Editing a minibinder against ribosome-binding factor A

The starting design is a 79-residue minibinder modelled with a helix and a sheet against ribosome-binding factor A from Gammaproteobacteria.

Target sequence: MNKIEDLLHKEIANIFVTRIDNQDIKNNVTITDIKVSKDIRSAIVYFTTLQNNYKKIELSINALKSTIKFYLSKNVHLKRIPDLKFIHDDTVLKGQRINKLLDSLK

Starting design: QRFIRFVRRLVRIVRRAVRRRRGRFTVTIEARPLGPRIRRVNVHIFRVDGGRRRLIFFWRFYFFARDDSSSVFRFRIVQ

This is the structural model for those sequences.
């Protein structure tokens, strides 16, 4: 993870805790990874949840992306704050990512 | 506690994955508080060969916790 990705990952998590009032998001979401484009124009933010209704949570999080971008612009000193897209990813909680890596070591 | 349940599930997943594989592994899960409601979680998986450890998997994520705890949580799996 590069410096910008780590900074944004940490600060997005902080914004969810400190600035977002939606209790379903605050209580159930784990941000698992972030991928930032080389030109820093866009970022995909991966999250997981223990709840089965991840599509409702995904819609709710993405409805907040402009608000999150606003707080990022206040809190971090970057030339550009990327546009955000939140994508549900439960491959870690299902073990798929870990198994795929371990299988590659044969 | 949501954090403990999440960690228990993560431990089960990792333990099952390494148990199915040949070799010796050490897994550490460390959760460090960054603020009153946020923990940084690091997962390291090492393969152990002849007493040497090689990092084969690293995953960092941030967990929202309601409880305000200053303690570092560590869990180790040796297989």
């Amino acid at each position: 993870m590069n410096k910008i990705e780590d900074l944004l990952h940490k600060e997005i998590a902080n914004i969810f805790v400190t600035r977002i009032d939606n209790q379903d998001i605050k209580n159930n979401v784990t941000i698992t990874d972030i991928k930032v484009s080389k030109d820093i124009r866009s970022a995909i933010v991966y999250f997981t949840t223990l709840q089965n209704n991840y599509k409702k949570i995904e819609l709710s999080i993405n409805a907040l992306k402009s608000t999150i971008k606003f707080y990022l612009s206040k809190n971090v000193h970057l030339k550009r704050i990327p546009d955000l897209k939140f994508i549900h990813d439960d491959t870690v909680l299902k073990g798929q990512r870990i198994n795929k890596l371990l299988d590659s070591l044969k | 506690q949501r954090f403990i349940r999440f960690v228990r599930r993560l431990v089960r997943i990792v333990r099952r994955a390494v148990r199915r594989r040949r070799g010796r592994f050490t897994v550490t899960i460390e959760a460090r508080p960054l603020g009153p409601r946020i923990r940084r979680v690091n997962v390291h998986i090492f393969r152990v060969d002849g007493g040497r450890r090689r990092l084969i998997f690293f995953w960092r994520f941030y967990f929202f916790a309601r409880d305000d705890s200053s303690s570092v949580f560590r869990f180790r799996i040796v297989q």

The binder's third strand runs past target residues 30 to 32, with its Phe64 in a largely hydrophobic pocket that includes target Ala13, Phe16, Val17 and Ile31. Its first helix touches target Asn27, Leu50 and Leu93, and the loop that follows reaches target Asn99, Leu102 and Asp103. All structures and effects described here come from computation, not from experiment. Each step edits the parent sequence, the best design up to that point, and is compared with it.

1. Problem: Binder Phe25, in the first strand, rests on target Leu102, and binder Phe63, in the third, on target Thr30. What does F25V/F63W do? Solution: The pair is predicted to impair binding and is dropped. No reliable arrangement of the chains emerges. Valine may be too short or tryptophan too bulky, but their effects cannot be separated.

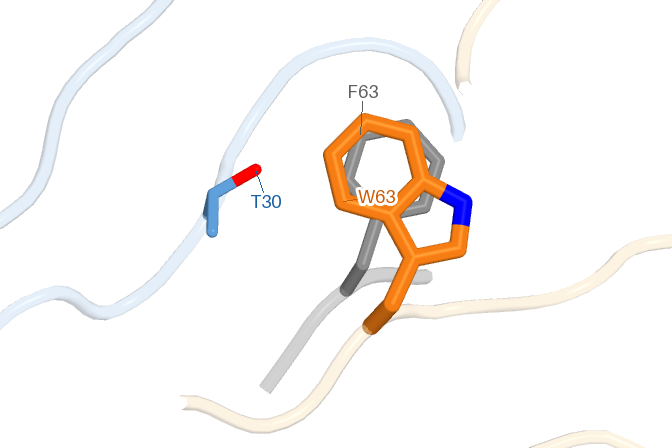
F63W beside target Thr30, with the old side chain gray, the new one orange and target residues blue. Here and below, any dashes link polar atoms that lie close in one sampled model; a bond that most other predictions lack is treated as absent in the text.

2. Problem: In the binder's first helix, Arg2 hydrogen-bonds to the backbone of target Asn27, and Arg9 lies against target Leu50. How does R2Q/R9E fare? Solution: It scores below the parent sequence, which stays. The variant's placement is uncertain. Losing two long, positive side chains may cost contacts, and Glu9 might be repelled by target Asp90.

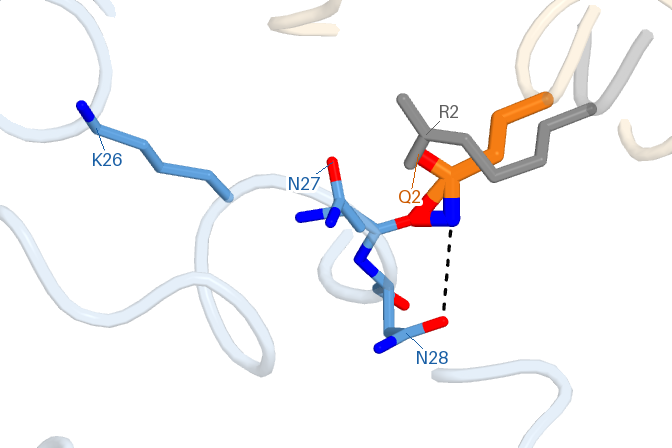
R2Q with target Lys26, Asn27 and Asn28.

3. Problem: What follows from F25R/R60Q, which replaces the binder ring on target Leu102 and the third-strand arginine paired with target Asp6? Solution: These edits are predicted to destabilize the complex and are discarded. The model finds no dependable fit. Glutamine cannot keep a salt bridge, and arginine brings charge to a hydrophobic contact, so either could be responsible.

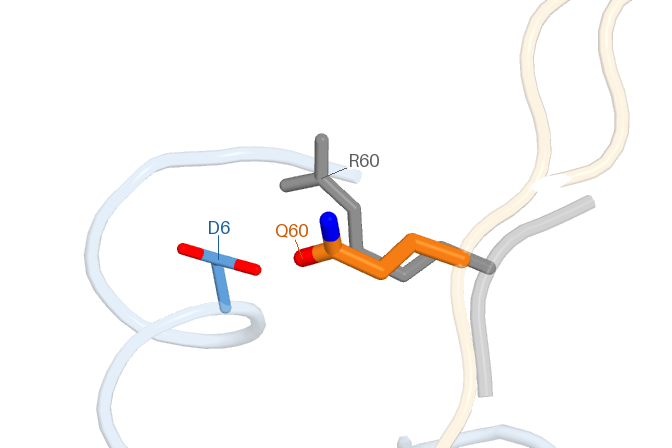
R60Q with target Asp6.

4. Problem: Binder Ile13, in the first helix, touches target Leu93, and binder Ile38, in the second strand, touches target Ala13. What is the effect of I13T/I38L? Solution: The pair is predicted to improve binding and enters the parent sequence. Thr13 keeps its contact and adds a hydrogen bond to the backbone of target Leu93, while Leu38 spreads across target Ala13, Asn14 and Val17. Binder Leu10 and Ala17 also gain contacts, though binder Leu34 leaves target Lys10. Both the hydroxyl and the broader packing plausibly help, but neither is tested alone.

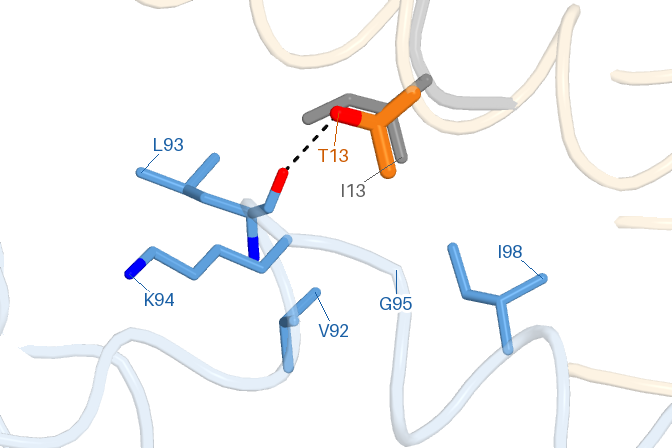
I13T among target Val92, Leu93, Lys94, Gly95 and Ile98.

5. Problem: Binder Phe57, in the third strand, sits on target Ile98 and Leu101. Does F57W make a difference? Solution: It scores about level with the parent sequence, so phenylalanine stays. Tryptophan meets the same two residues, suggesting that this patch has room for a larger ring but gains nothing from it.

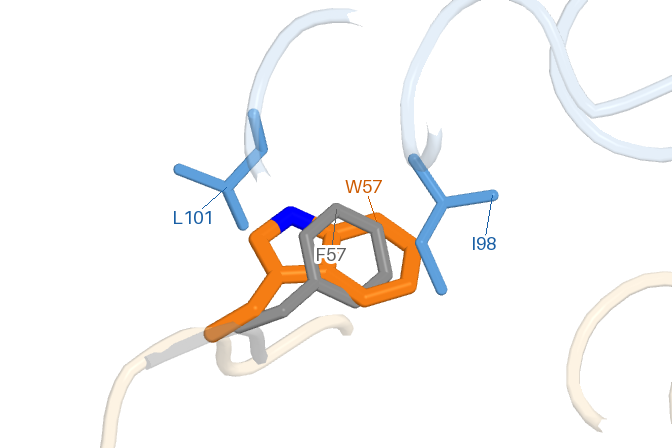
F57W with target Ile98 and Leu101.

6. Problem: Phe6, in the binder's first helix, now spans target Thr30, Leu50 and Leu93, while binder Phe25 still touches target Leu102. What happens with F6I/F25M? Solution: The variant is predicted to impair binding and is set aside. It has no well-defined position on the target. Both replacements are hydrophobic, so the broad shape of a ring may matter at one or both sites.

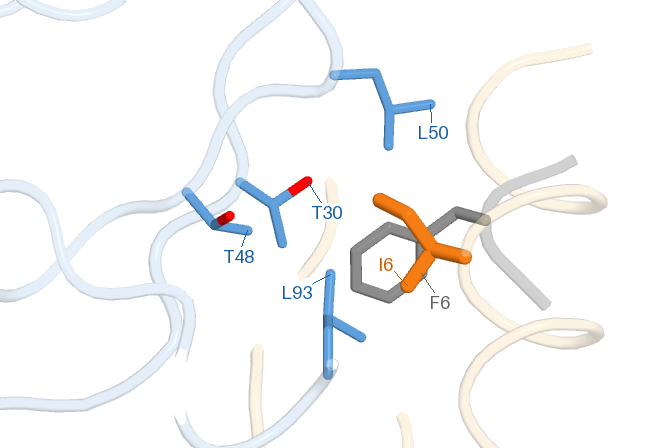
F6I with target Thr30, Thr48, Leu50 and Leu93.

7. Problem: How does F6T/R9E compare, given that binder Phe6 covers target Thr30, Leu50 and Leu93, and binder Arg9 only grazes target Leu50, Leu93 and Lys94? Solution: It scores below the parent sequence and is not kept. The docking is again unreliable. Threonine is probably too small to bridge the ring's three partners, although Glu9 may share the blame.

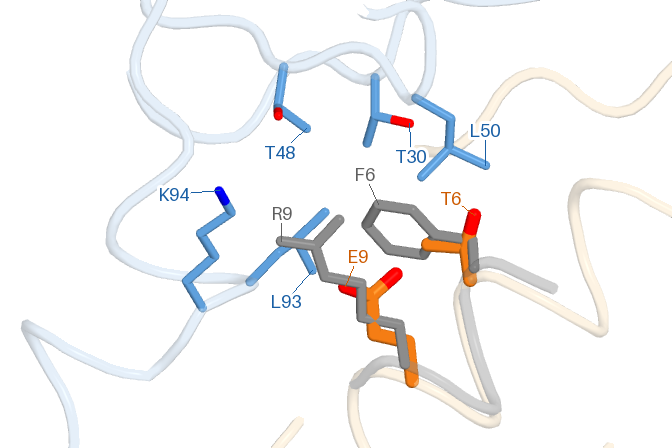
F6T/R9E with target Thr30, Thr48, Leu50, Leu93 and Lys94.

8. Problem: Binder Phe61, in the third strand, lies across target Thr30 and Thr32. What does F61L do? Solution: This edit is predicted to stabilize the complex and is carried forward. Leucine keeps both contacts, and binder Tyr62 and Phe64 gain backbone hydrogen bonds to target Ile31 and Val29, respectively. Phe64 also reaches target Ile25, while binder Leu10 and Phe25 lose contacts. The smaller side chain probably lets the two strands draw close enough to pair.

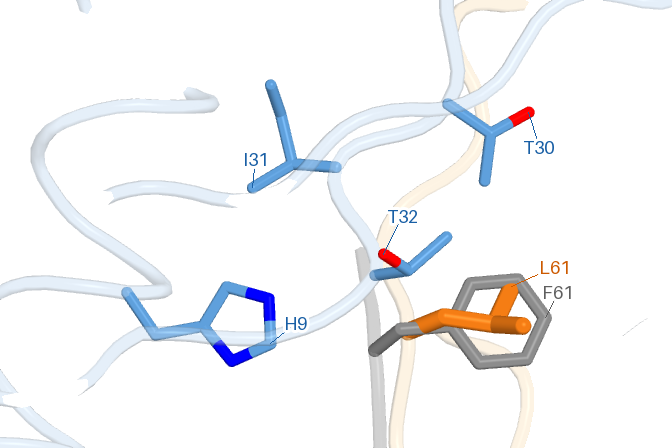
F61L with target His9, Thr30, Ile31 and Thr32.

9. Problem: With binder Leu61 now resting on target Thr30 and Thr32, what comes of L61E? Solution: It scores far below the parent sequence, and leucine stays. No trustworthy complex is modelled. A carboxylate pressed between the chains would shed water without an obvious positive partner, which likely disfavors the strand pairing.

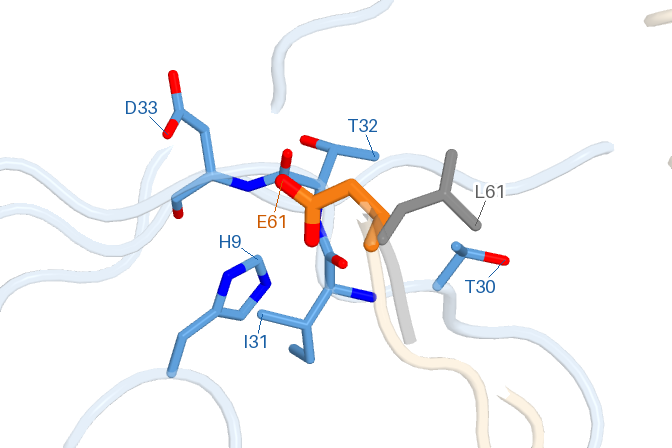
L61E laid onto the parent's pose, with target His9, Thr30, Ile31, Thr32 and Asp33.

10. Problem: Gln1, at the binder's N-terminus, has no lasting contact with the target. Does Q1D matter? Solution: The edit is predicted to improve binding and joins the parent sequence. Asp1 makes no steady contact either, but binder Arg9 gains a salt bridge to target Asp90. Aspartate often caps the start of a helix and may steady this one, though the contacts do not establish that.

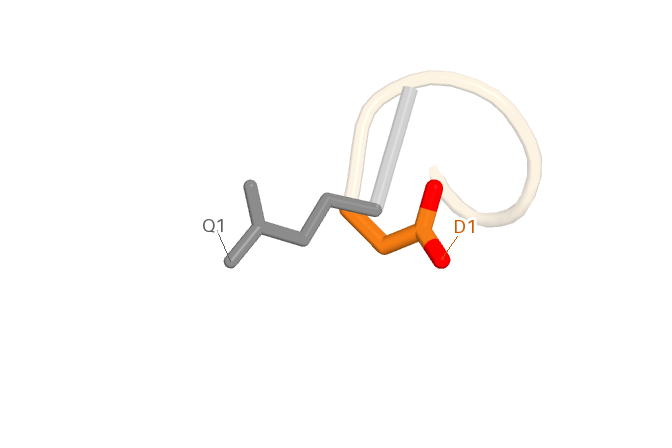
Q1D, with no target residue close enough to be drawn.

11. Problem: Binder Gly23, in the loop after the first helix, makes no regular target contact. What is the result of G23H? Solution: It is predicted to destabilize the complex greatly, so the parent sequence stands. His23 only brushes target Leu105 and Lys106. Binder Val14 and Phe25 gain contacts, but the binder's Arg9 salt bridge goes, as does the packing of its Thr13 on target Leu93 and its Arg37 on target Lys26. These scattered changes suggest that the binder shifts in this sequence context.

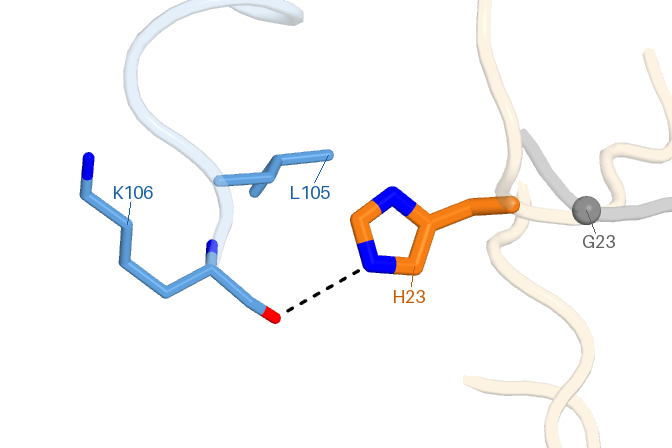
G23H with target Leu105 and Lys106.

12. Problem: Binder Arg2 touches target Asn27 and Asn28, and binder Ile56, in the third strand, touches target Leu102 and Leu105. How does R2S/I56F fare? Solution: The pair scores below the parent sequence and is dropped. Ser2 hydrogen-bonds to target Asn27 but loses arginine's packing, and Phe56 trades target Leu102 for Leu101. Despite some gains elsewhere, binder Arg5, Arg9 and Thr13 all lose contacts, so a loosened first helix may be the cost.

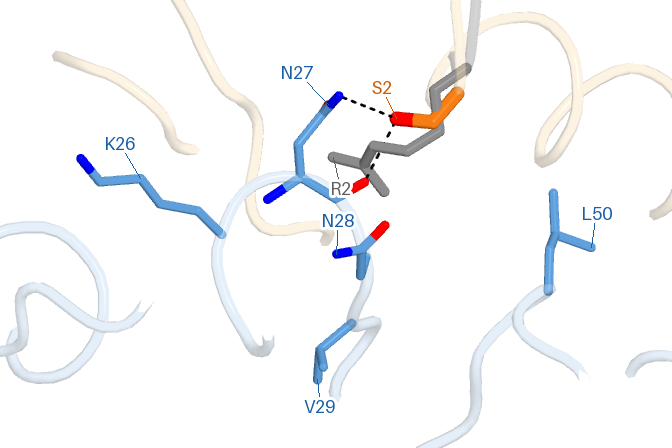
R2S with target Lys26, Asn27, Asn28, Val29 and Leu50.

13. Problem: What does R9H/L38Q do, when binder Arg9 pairs with target Asp90 and touches target Leu93, and binder Leu38 covers target Ala13, Asn14 and Val17? Solution: It is predicted to impair binding severely and is discarded. The model cannot place it with confidence. Histidine is shorter than arginine and mostly neutral, and glutamine puts an amide on a largely nonpolar patch; either could contribute.

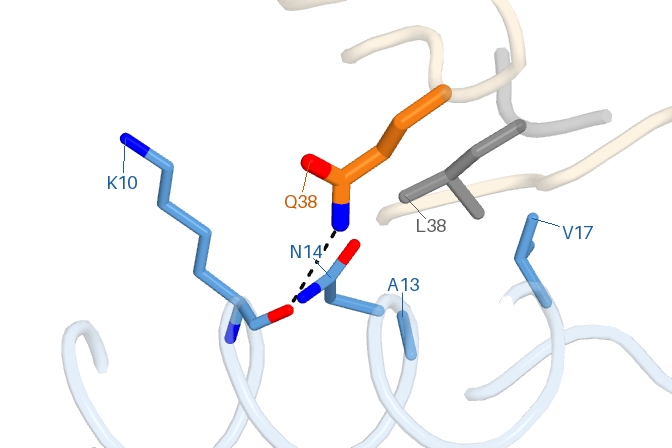
L38Q with target Lys10, Ala13, Asn14 and Val17.

14. Problem: Binder Leu61 and Phe63 both touch target Thr30, and Leu61 also meets target Thr32. What follows from L61Y/F63Y? Solution: This variant scores far below the parent sequence, which is retained. It lacks a convincing docked structure. Tyr61 restores the bulk removed in step 8, but the starting design docks with a ring there, so the added hydroxyls may be part of the trouble.

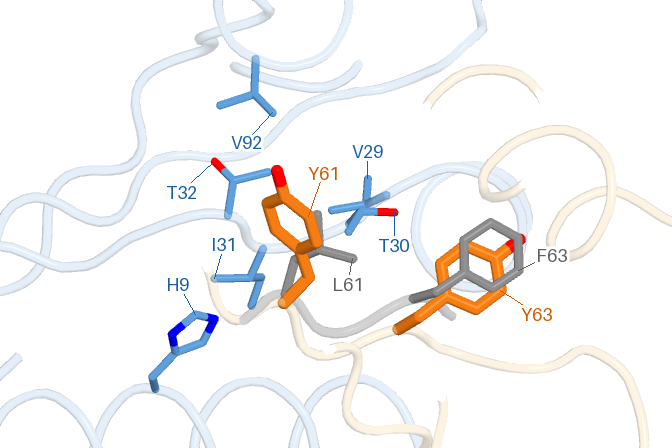
L61Y/F63Y with target His9, Val29, Thr30, Ile31, Thr32 and Val92.

15. Problem: Val14, in the binder's first helix, just reaches target Ile98, and binder Leu61 lies on target Thr30 and Thr32. What is the effect of V14L/L61I? Solution: The pair is predicted to destabilize the complex greatly and is not kept. Leu14 remains a marginal contact, while Ile61 loses target Thr30. Binder Phe64 loses target Ile25 and its backbone bond to target Val29. Isoleucine's branch near the backbone may disturb the strand pairing, though V14L cannot be ruled out.

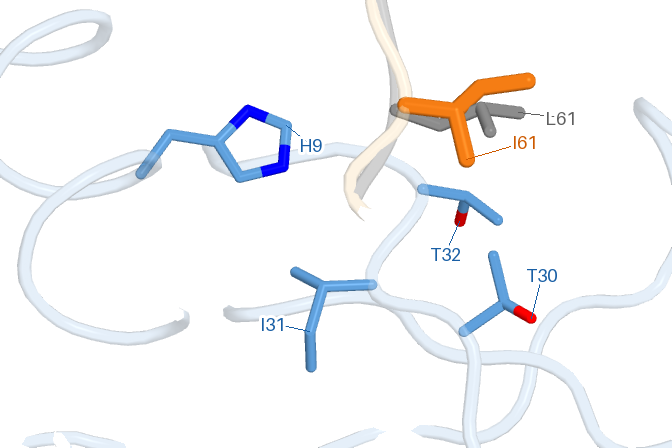
L61I with target His9, Thr30, Ile31 and Thr32.

16. Problem: Binder Gly23 has no steady partner, while third-strand Trp59 touches target Thr32 and Val92 and hydrogen-bonds to the Thr32 backbone. How does G23H/W59Q compare? Solution: Together the edits are predicted to improve binding, and both are adopted. Gln59 keeps the backbone bond and the Val92 contact, and adds a hydrogen bond to target Arg97. Binder His23 and Phe25 settle on target Leu105, and binder Leu10 and Ile45 gain contacts, although the Arg9 salt bridge is lost. Since G23H alone scores far below the same parent, W59Q makes the difference, perhaps by letting the binder sit closer. Whether it would help without His23 is untested.

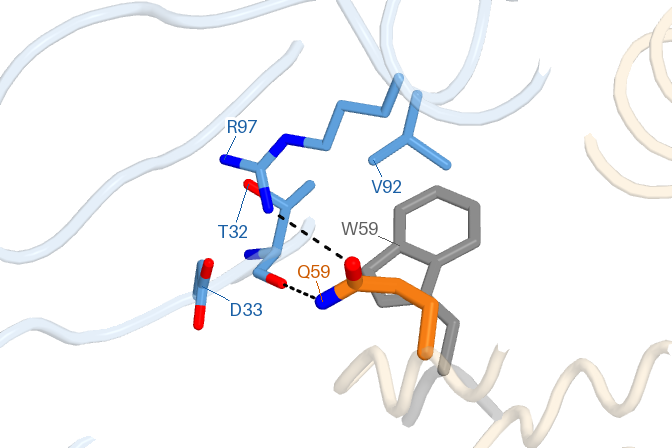
W59Q with target Thr32, Asp33, Val92 and Arg97.

The best design overall carries Q1D/I13T/G23H/I38L/W59Q/F61L. It scores far above the starting design, and its interface is predicted with confidence.

Final design: DRFIRFVRRLVRTVRRAVRRRRHRFTVTIEARPLGPRLRRVNVHIFRVDGGRRRLIFFQRLYFFARDDSSSVFRFRIVQ

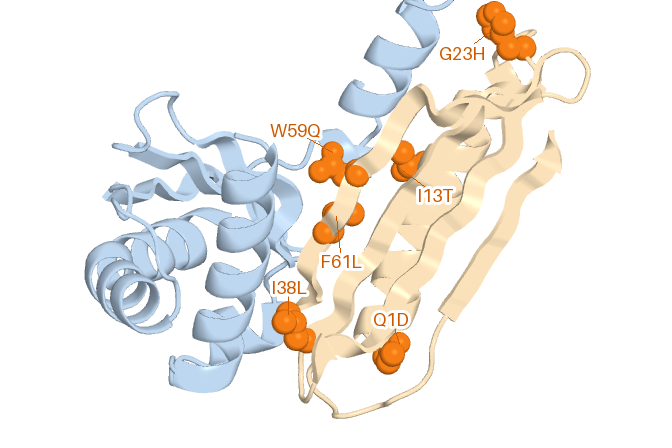
The whole final complex, with the target pale blue, the binder pale orange and side chains that differ from the start as orange spheres.

The predictions favor a binder strand that pairs with target Val29 and Ile31. Leucine suits binder position 61, over target Thr30 and Thr32, and the neighboring Tyr62 and Phe64, never edited here, supply backbone bonds and broad aromatic packing. Around this core, the modelled interface uses nonpolar binder side chains: Phe6 on target Leu50 and Leu93, Leu38 on target Ala13 and Val17, and either tested ring at 57 on target Ile98 and Leu101. Polar groups fit where they find partners, as binder Thr13 does with the target Leu93 backbone, Gln59 with target Arg97, and Arg21 with target Asn99 and Asp103. Aspartate is favored at binder position 1 despite making no steady contact.

The predictions argue against glutamate at binder position 61, and against His23 while Trp59 remains. On the weaker evidence of paired edits, they also discourage isoleucine or tyrosine at 61, glutamine at 38, and replacing the binder's Arg2, Phe6, Arg9, Phe25 or Phe63.